Mutational analysis of a nanobody designed against 50S ribosomal protein L7ae

Target, 50S ribosomal protein L7ae from Eubacteriales (possibly a single domain): MLNKEKAASLLGLAMKAGQVVSGEFSAEKTIRSGKAHLVILSEDASENTRKKFTNMAVWYKVPVTEFLPKADLGRRIGKGERSVAAVTDKNLAEAIKKQLGIQTEA

Starting nanobody (VHH): QLQLVESGGGLVQAGGSMRLSCAASGSFSDYYDGWHRQAPGKQRELVAAITNKETNYDDSVKGRFTISRDNTKNTVYLQMNSLKVEDTAVYYCARYVWRGGGLYEYWGQGTQVTVSS

The two are predicted to dock like this:
Amino acid sequence: MLNKEKAASLLGLAMKAGQVVSGEFSAEKTIRSGKAHLVILSEDASENTRKKFTNMAVWYKVPVTEFLPKADLGRRIGKGERSVAAVTDKNLAEAIKKQLGIQTEA
Amino acid sequence: QLQLVESGGGLVQAGGSMRLSCAASGSFSDYYDGWHRQAPGKQRELVAAITNKETNYDDSVKGRFTISRDNTKNTVYLQMNSLKVEDTAVYYCARYVWRGGGLYEYWGQGTQVTVSS
């Protein structure tokens, strides 16, 4: 596990830059439109939410990670509890991925 | 090391059927499987995916292709019926595995499917 605190700080930065959408409806639209570069599922998302967004991430070729409890995910982006968020800036998404170690072994 | 090996490709006449297999090595606890294809000059596209009991298909293959799993053999299958010339492509299996909060993707080497008219 690399650096969860730095990843969470980068998520907050992405939100300040207007590069985070959150909630199932907004995240779904953002994924389907091709604007999502990273999907974040909370660690305690419901199984239905987890399945839905994992399937969409695979289908639309967007990296996905499980990161932060709902309360913390919401707090880091200035919102109430959130089960899912999407990062819309490619560079910030890559920086967050690096802190979380989200790379394929290929 | 997680490895995927496709088999079952080859030459088939339009209207025919073919079954692709993808044998996975290694132990997995939380994963999703998909079949992708790449036609000459095209980008690779996902045509079928399976998670637990749910399957999804690209519109171009719905009703003709069926993805399935045999967990005892750690193998995923793609049954392709009513094949068309436009199904000609290299077919790749992919496995998506949750590990340590990340979804990692693993790919096979690909198997050629050629559909002749």

The site comprised a helical face of the target running from R50 to W59, the neighbouring strand residues L41, V64, T65 and E66, and part of the C-terminal region. Both chains are numbered sequentially, without an antibody numbering scheme. All structures and binding effects described here were computed, and experiments would be needed to confirm them. Each variant was made from, and compared with, the best design at that point, termed the template.

The first variant carried Y104->K in CDR3, where the tyrosine had hydrogen-bonded to the backbone of target G101 and rested against target Q103. Predicted affinity was essentially unchanged. The lysine made no persistent contact with the target, suggesting that the tyrosine's interactions with this C-terminal stretch contributed little. Y104 was retained.

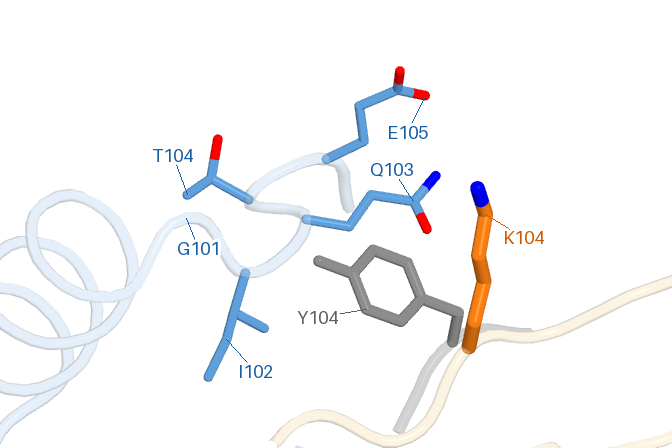
Binder Y104->K, with the old side chain in gray, the new one in orange and target residues G101 to E105 in blue. Here and below, any dashes link polar atoms that lie close in one sampled model; the description keeps to bonds found in a majority of the models.

Y96->L replaced a CDR3 tyrosine that lay against V58 on the target helix. Computed binding went down sharply, and the mutation was discarded. The nanobody could no longer be placed reliably on the target. Leucine is hydrophobic but lacks the broad, flat ring, which may have been needed to cover the valine or to support CDR3.

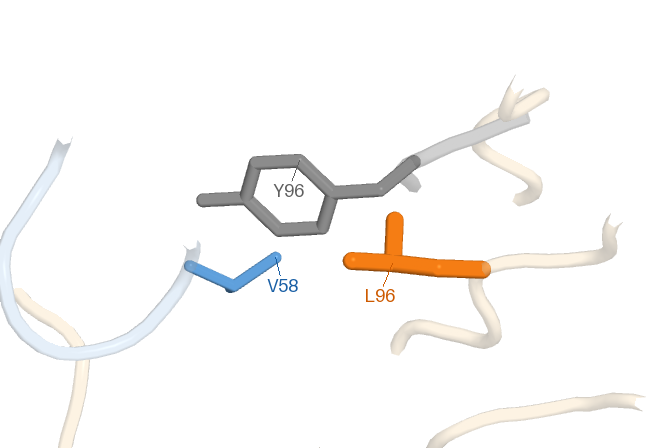
Binder Y96->L beside target V58.

Y104->Q exchanged the tyrosine that contacted target G101 and Q103 for a neutral amide. This variant was predicted to bind about as well as the template, which stayed in place. Like lysine, glutamine found no lasting partner, again implying that these contacts were dispensable.

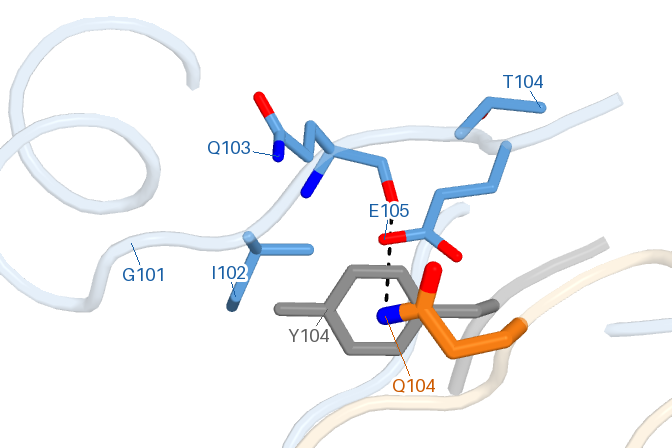
Binder Y104->Q with target residues G101 to E105.

Two CDR3 mutations, R99->I and L103->V, were made together. R99 had no regular contact with the target, whereas L103 sat against target T54 and V64. The pair was predicted to diminish binding greatly and was not kept. No well-defined complex emerged. The shorter, β-branched valine may have failed to span the gap between helix and strand, although an effect of losing the arginine could not be excluded.

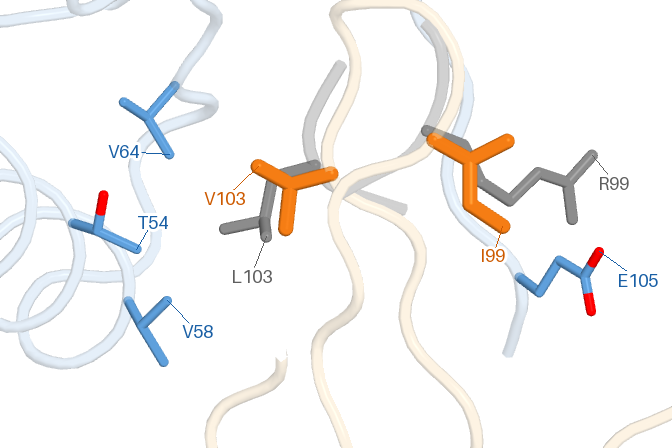
Binder R99->I and L103->V with target T54, V58, V64 and E105.

G101->I added a side chain to a CDR3 glycine whose backbone hydrogen-bonded to target T65 and to the backbone of target E66. Predicted affinity rose, and this variant became the template. The isoleucine preserved those bonds while packing against target E66 and L100, and binder W98 gained a hydrogen bond to target T54. The likely benefit was additional buried nonpolar surface beside an intact backbone pairing, a geometry that suits strand-favoring isoleucine.

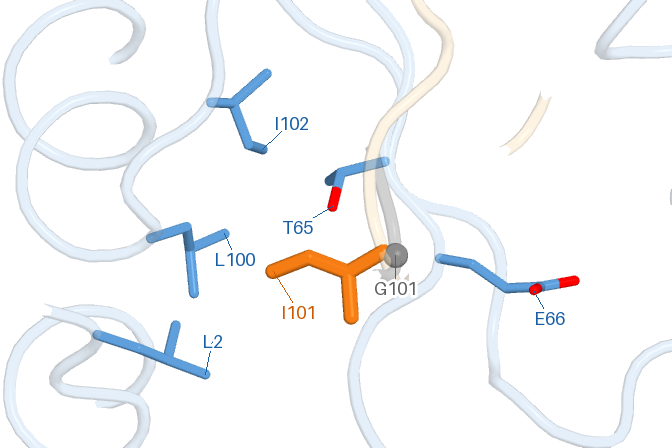
Binder G101->I among target L2, T65, E66, L100 and I102.

The next variant combined Y57->I in CDR2 with W98->T in CDR3. Y57 only grazed target W59, while W98 contacted target L41, R50, T54, V64, T65 and E66. It was predicted to bind far worse and was dropped. Its binding mode was unresolved. Loss of the indole, which bridged helix and strands as threonine could not, was the more plausible cause, but the mutations were not tested separately.

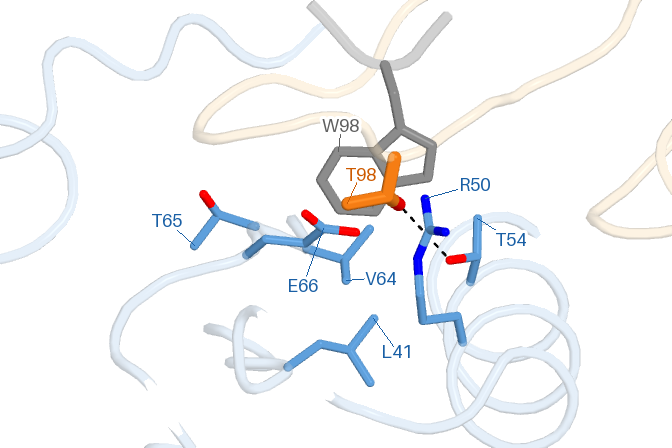
Binder W98->T with target L41, R50, T54, V64, T65 and E66.

In the current template, binder Y104 made only glancing contact with target G101 and I102. With Y104->L, computed binding held steady, and the tyrosine was kept. Leucine did not engage the target consistently. Charged, polar and aliphatic replacements had thus behaved alike, as expected of a peripheral position.

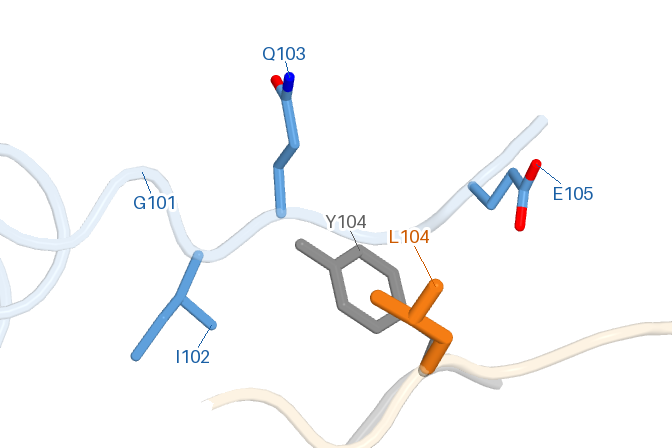
Binder Y104->L near target G101, I102, Q103 and E105.

Y32->R altered a CDR1 residue whose ring lay against target T54 and N55. The resulting nanobody was predicted to bind more tightly, and R32 joined I101 in the template. Arginine maintained the packing against target T54 and formed a hydrogen bond to target N55. Its aliphatic stem and hydrogen-donating tip probably matched this polar part of the helix better than the ring had.

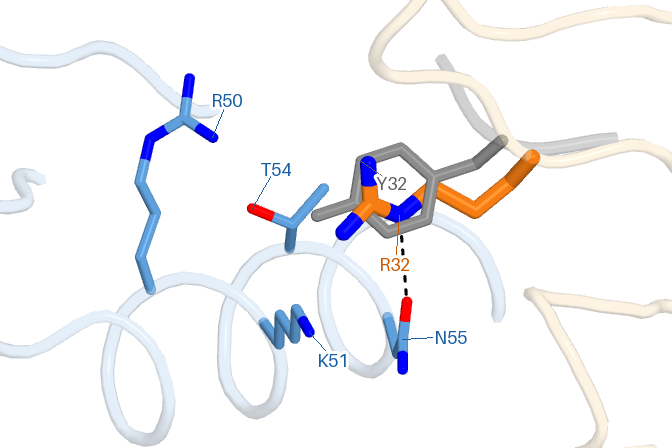
Binder Y32->R facing target R50, K51, T54 and N55.

D58->P placed proline at a CDR2 position that had been in marginal contact with target W59. There was no appreciable change in predicted affinity, and the mutation was not adopted. Proline did pack against the tryptophan, so the added contact was either worth little or offset by another cost, such as backbone strain.

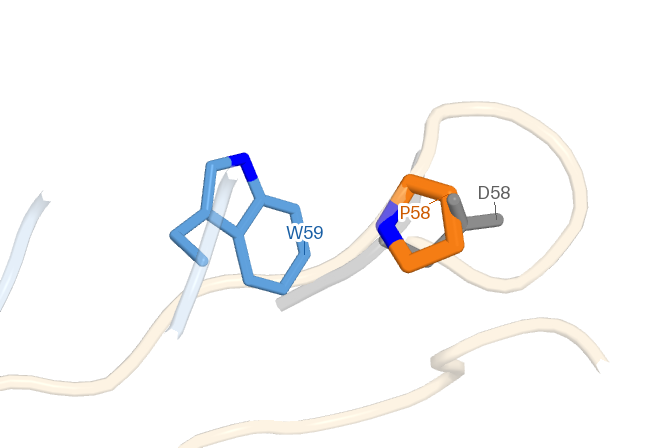
Binder D58->P beside target W59.

In CDR1, D30->P replaced an aspartate that formed a salt bridge with target R50. Predicted affinity fell steeply, so D30 stayed. No dependable bound arrangement was obtained. Proline removed the charge pair and also restricted the backbone, and either effect could have unsettled the loop's fit against the helix.

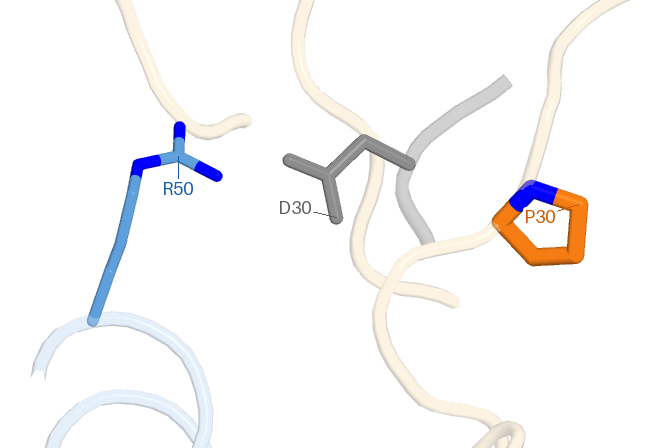
Binder D30->P near target R50, with the variant superimposed on the template's pose.

D30->L was then paired with Y57->G, changing both the partner of target R50 and the residue at the edge of target W59. This variant was predicted to bind much more weakly and was set aside. Its position on the target was uncertain. Loss of the aspartate was common to this and the proline variant, pointing to a role for that side chain, although glycine at binder position 57 might also have loosened CDR2.

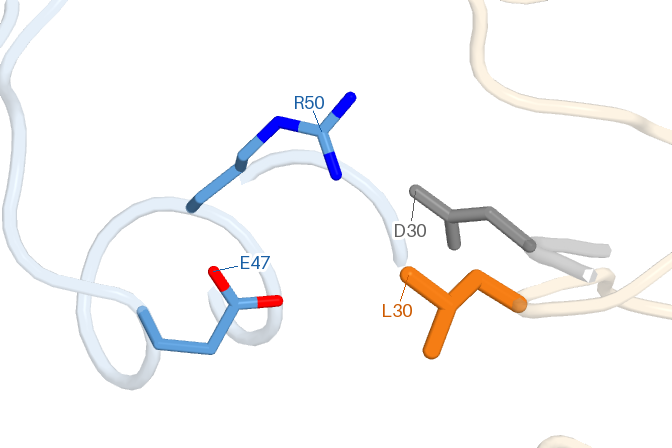
Binder D30->L near target E47 and R50, with the variant overlaid on the template's pose.

R32->K and Y57->F were both conservative exchanges. R32 had packed against target T54 and hydrogen-bonded to target N55, while Y57 brushed target W59. Together they were predicted to diminish binding severely, and neither was retained. K32 still reached target T54 but lacked the bond to N55, and binder W98 lost its hydrogen bond to target T54. Since F57 touched the target as lightly as tyrosine had, loss of the guanidinium group was the likelier explanation.

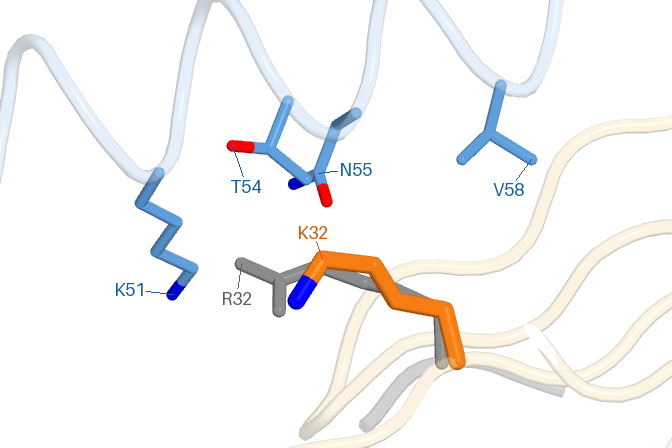
Binder R32->K with target K51, T54, N55 and V58.

L103->T changed only the CDR3 leucine that rested on target T54 and V64. Computed binding went down by a wide margin, leaving the template as it was. The model gave no trustworthy placement for this variant. Together with the earlier variant containing V103, the result suggested that short, β-branched side chains filled this space poorly, with threonine's hydroxyl perhaps adding a penalty for burial.

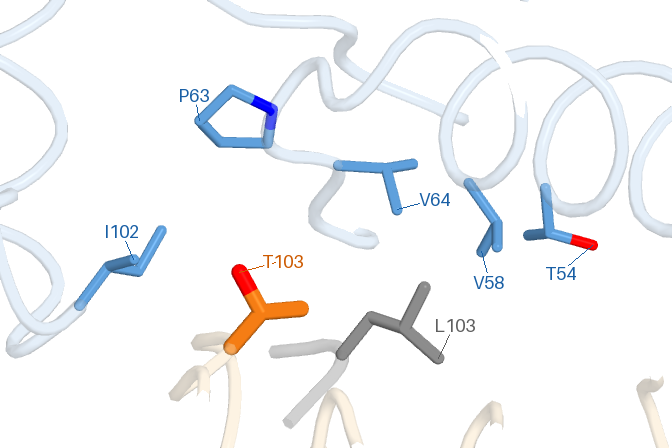
Binder L103->T among target T54, V58, P63, V64 and I102.

Y57->M, made alone, replaced the CDR2 tyrosine that skirted target W59. The variant was predicted to bind neither better nor worse and was not carried forward. Methionine made similarly slight contact. This tolerance supported, without proving, the view that the predicted losses in the double variants involving binder position 57 arose mainly from their other mutations.

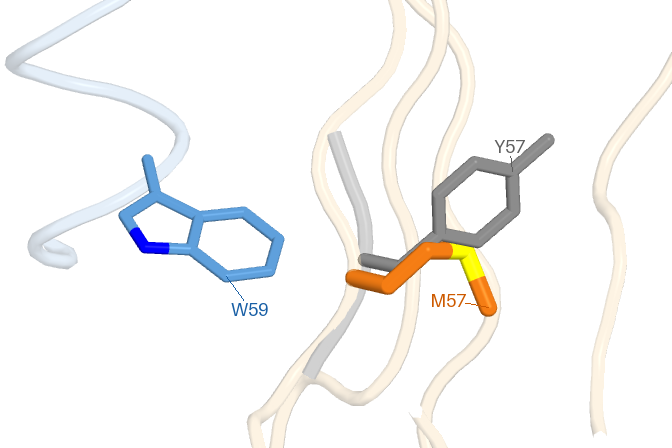
Binder Y57->M next to target W59.

Near the end of CDR3, E105->T replaced a glutamate that leaned on target T104. Predicted affinity remained level, and the template kept its glutamate. The threonine formed backbone-to-backbone hydrogen bonds with target T104 and A106, and its side chain also bonded to the backbone of target T104. These residues lie at the target's very end, where the cost of ordering a probably mobile tail may have cancelled any gain.

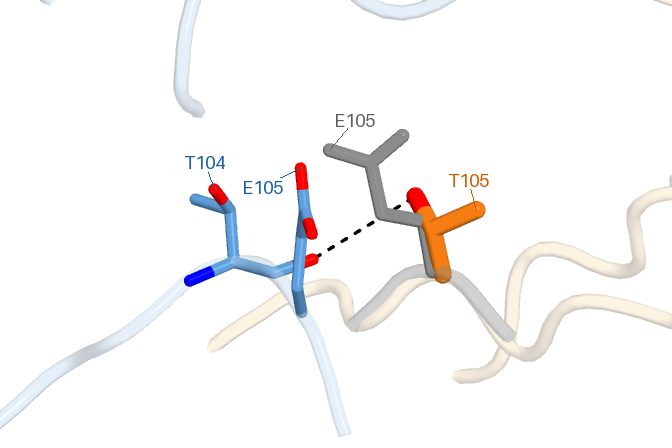
Binder E105->T with target T104 and E105.

T51->S and K53->D were introduced together in CDR2. T51 had just reached target N55, and K53 had no stable partner on the target. The combination was predicted to boost binding, and both mutations entered the template. S51 remained in faint contact with target N55, whereas D53 hydrogen-bonded to it and binder E54 now packed against it. Closer engagement of this asparagine probably helped, as may the change from positive to negative charge near target K51, but the two mutations' contributions were not separated.

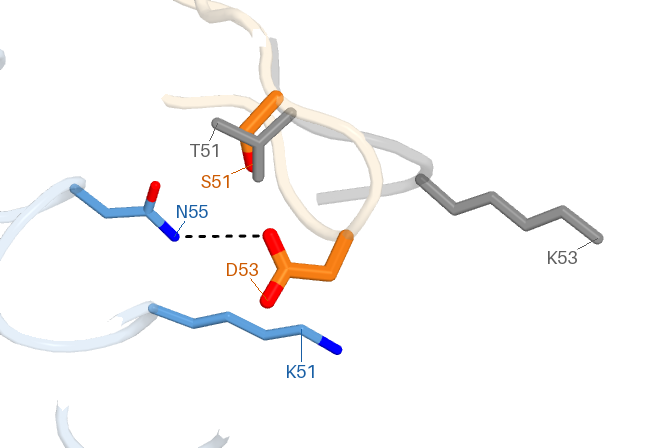
Binder T51->S and K53->D facing target K51 and N55.

D53->V substituted a nonpolar side chain for the aspartate that hydrogen-bonded to target N55. Predicted affinity fell, and D53 was retained. Valine, whose side chain cannot form hydrogen bonds, only skimmed the asparagine. Because binder S51 was present in both designs, this comparison supported a contribution from the aspartate itself, through its hydrogen bond, its charge or both.

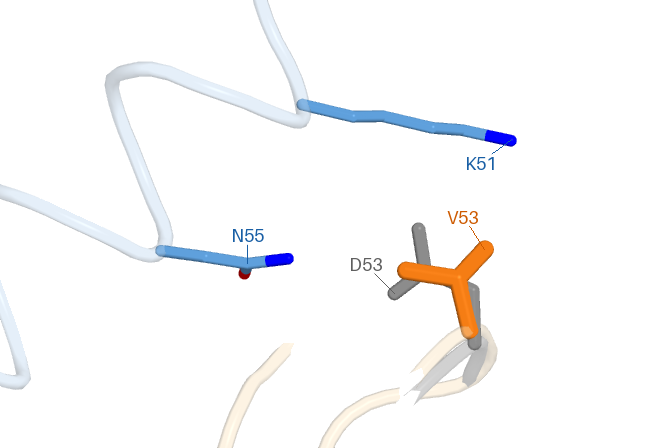
Binder D53->V with target K51 and N55.

A49->D introduced a carboxylate where a CDR2 alanine sat against target W59. The variant was predicted to bind worse and was rejected. D49 kept the packing and added a hydrogen bond to the tryptophan, and the backbone of binder R44 bonded to target K61. However, binder R32 shifted its packing from target T54 to N55, and binder E54 no longer packed against that asparagine. The cost of burying a charge, together with this rearrangement, may have outweighed the new bonds.

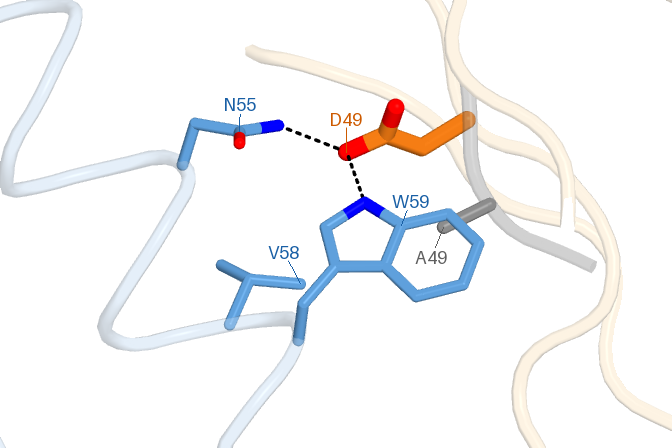
Binder A49->D near target N55, V58 and W59.

N56->T in CDR2 was combined with G102->A in CDR3. N56 had lain against target W59, and G102 had lightly touched target V64 and I102. Computed binding went down, and neither mutation was kept. T56 still met target W59, and A102 packed against target I102. Elsewhere, binder L46 gained contact with target V58, binder S51 hydrogen-bonded to target N55, and binder E54 traded its packing on that asparagine for a salt bridge with target K51. These contacts did not explain the decline.

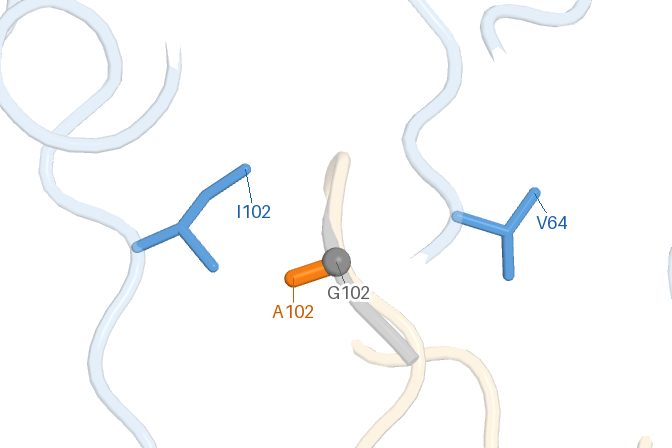
Binder G102->A beside target V64 and I102.

The best design overall carried Y32->R, T51->S, K53->D and G101->I. It was predicted to bind far more tightly than the starting nanobody, and its interface was modelled with confidence.

Final nanobody: QLQLVESGGGLVQAGGSMRLSCAASGSFSDYRDGWHRQAPGKQRELVAAISNDETNYDDSVKGRFTISRDNTKNTVYLQMNSLKVEDTAVYYCARYVWRGIGLYEYWGQGTQVTVSS

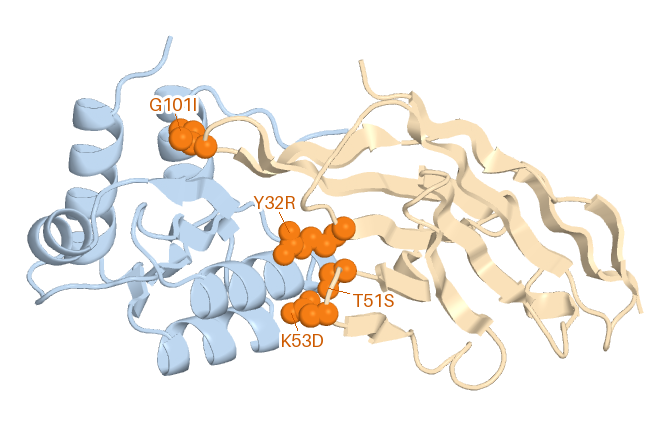
The final complex, with the target in pale blue, the binder in pale orange and side chains that differ from the starting design as orange spheres.

Taken together, the predictions favored a hydrophobic CDR3 covering the junction between the target's helix and strands. This meant a large aromatic residue at binder position 98, leucine at 103 against target T54 and V64, and tyrosine at 96 over target V58. At binder position 101, they favored a nonpolar side chain that reached target L100 while preserving the backbone bonds to target T65 and E66. Around target N55, hydrogen-bonding partners were preferred, namely arginine at binder position 32 and aspartate at 53. Target W59 was covered by the uncharged binder residues L46, A49 and N56. Aspartate also appeared preferable at binder position 30, although its salt bridge to target R50 was not among the contacts of the final model.

The predictions argued against a short, β-branched residue at binder position 103, leucine at 96, proline at 30, valine at 53 and a carboxylate at 49. W98->T, R32->K, N56->T and G102->A also warranted caution, although each was seen only in a double variant. The replacements tried singly at binder positions 57, 58, 104 and 105 made little difference, and additional hydrogen bonds to the target's C-terminal tail brought no gain in predicted affinity.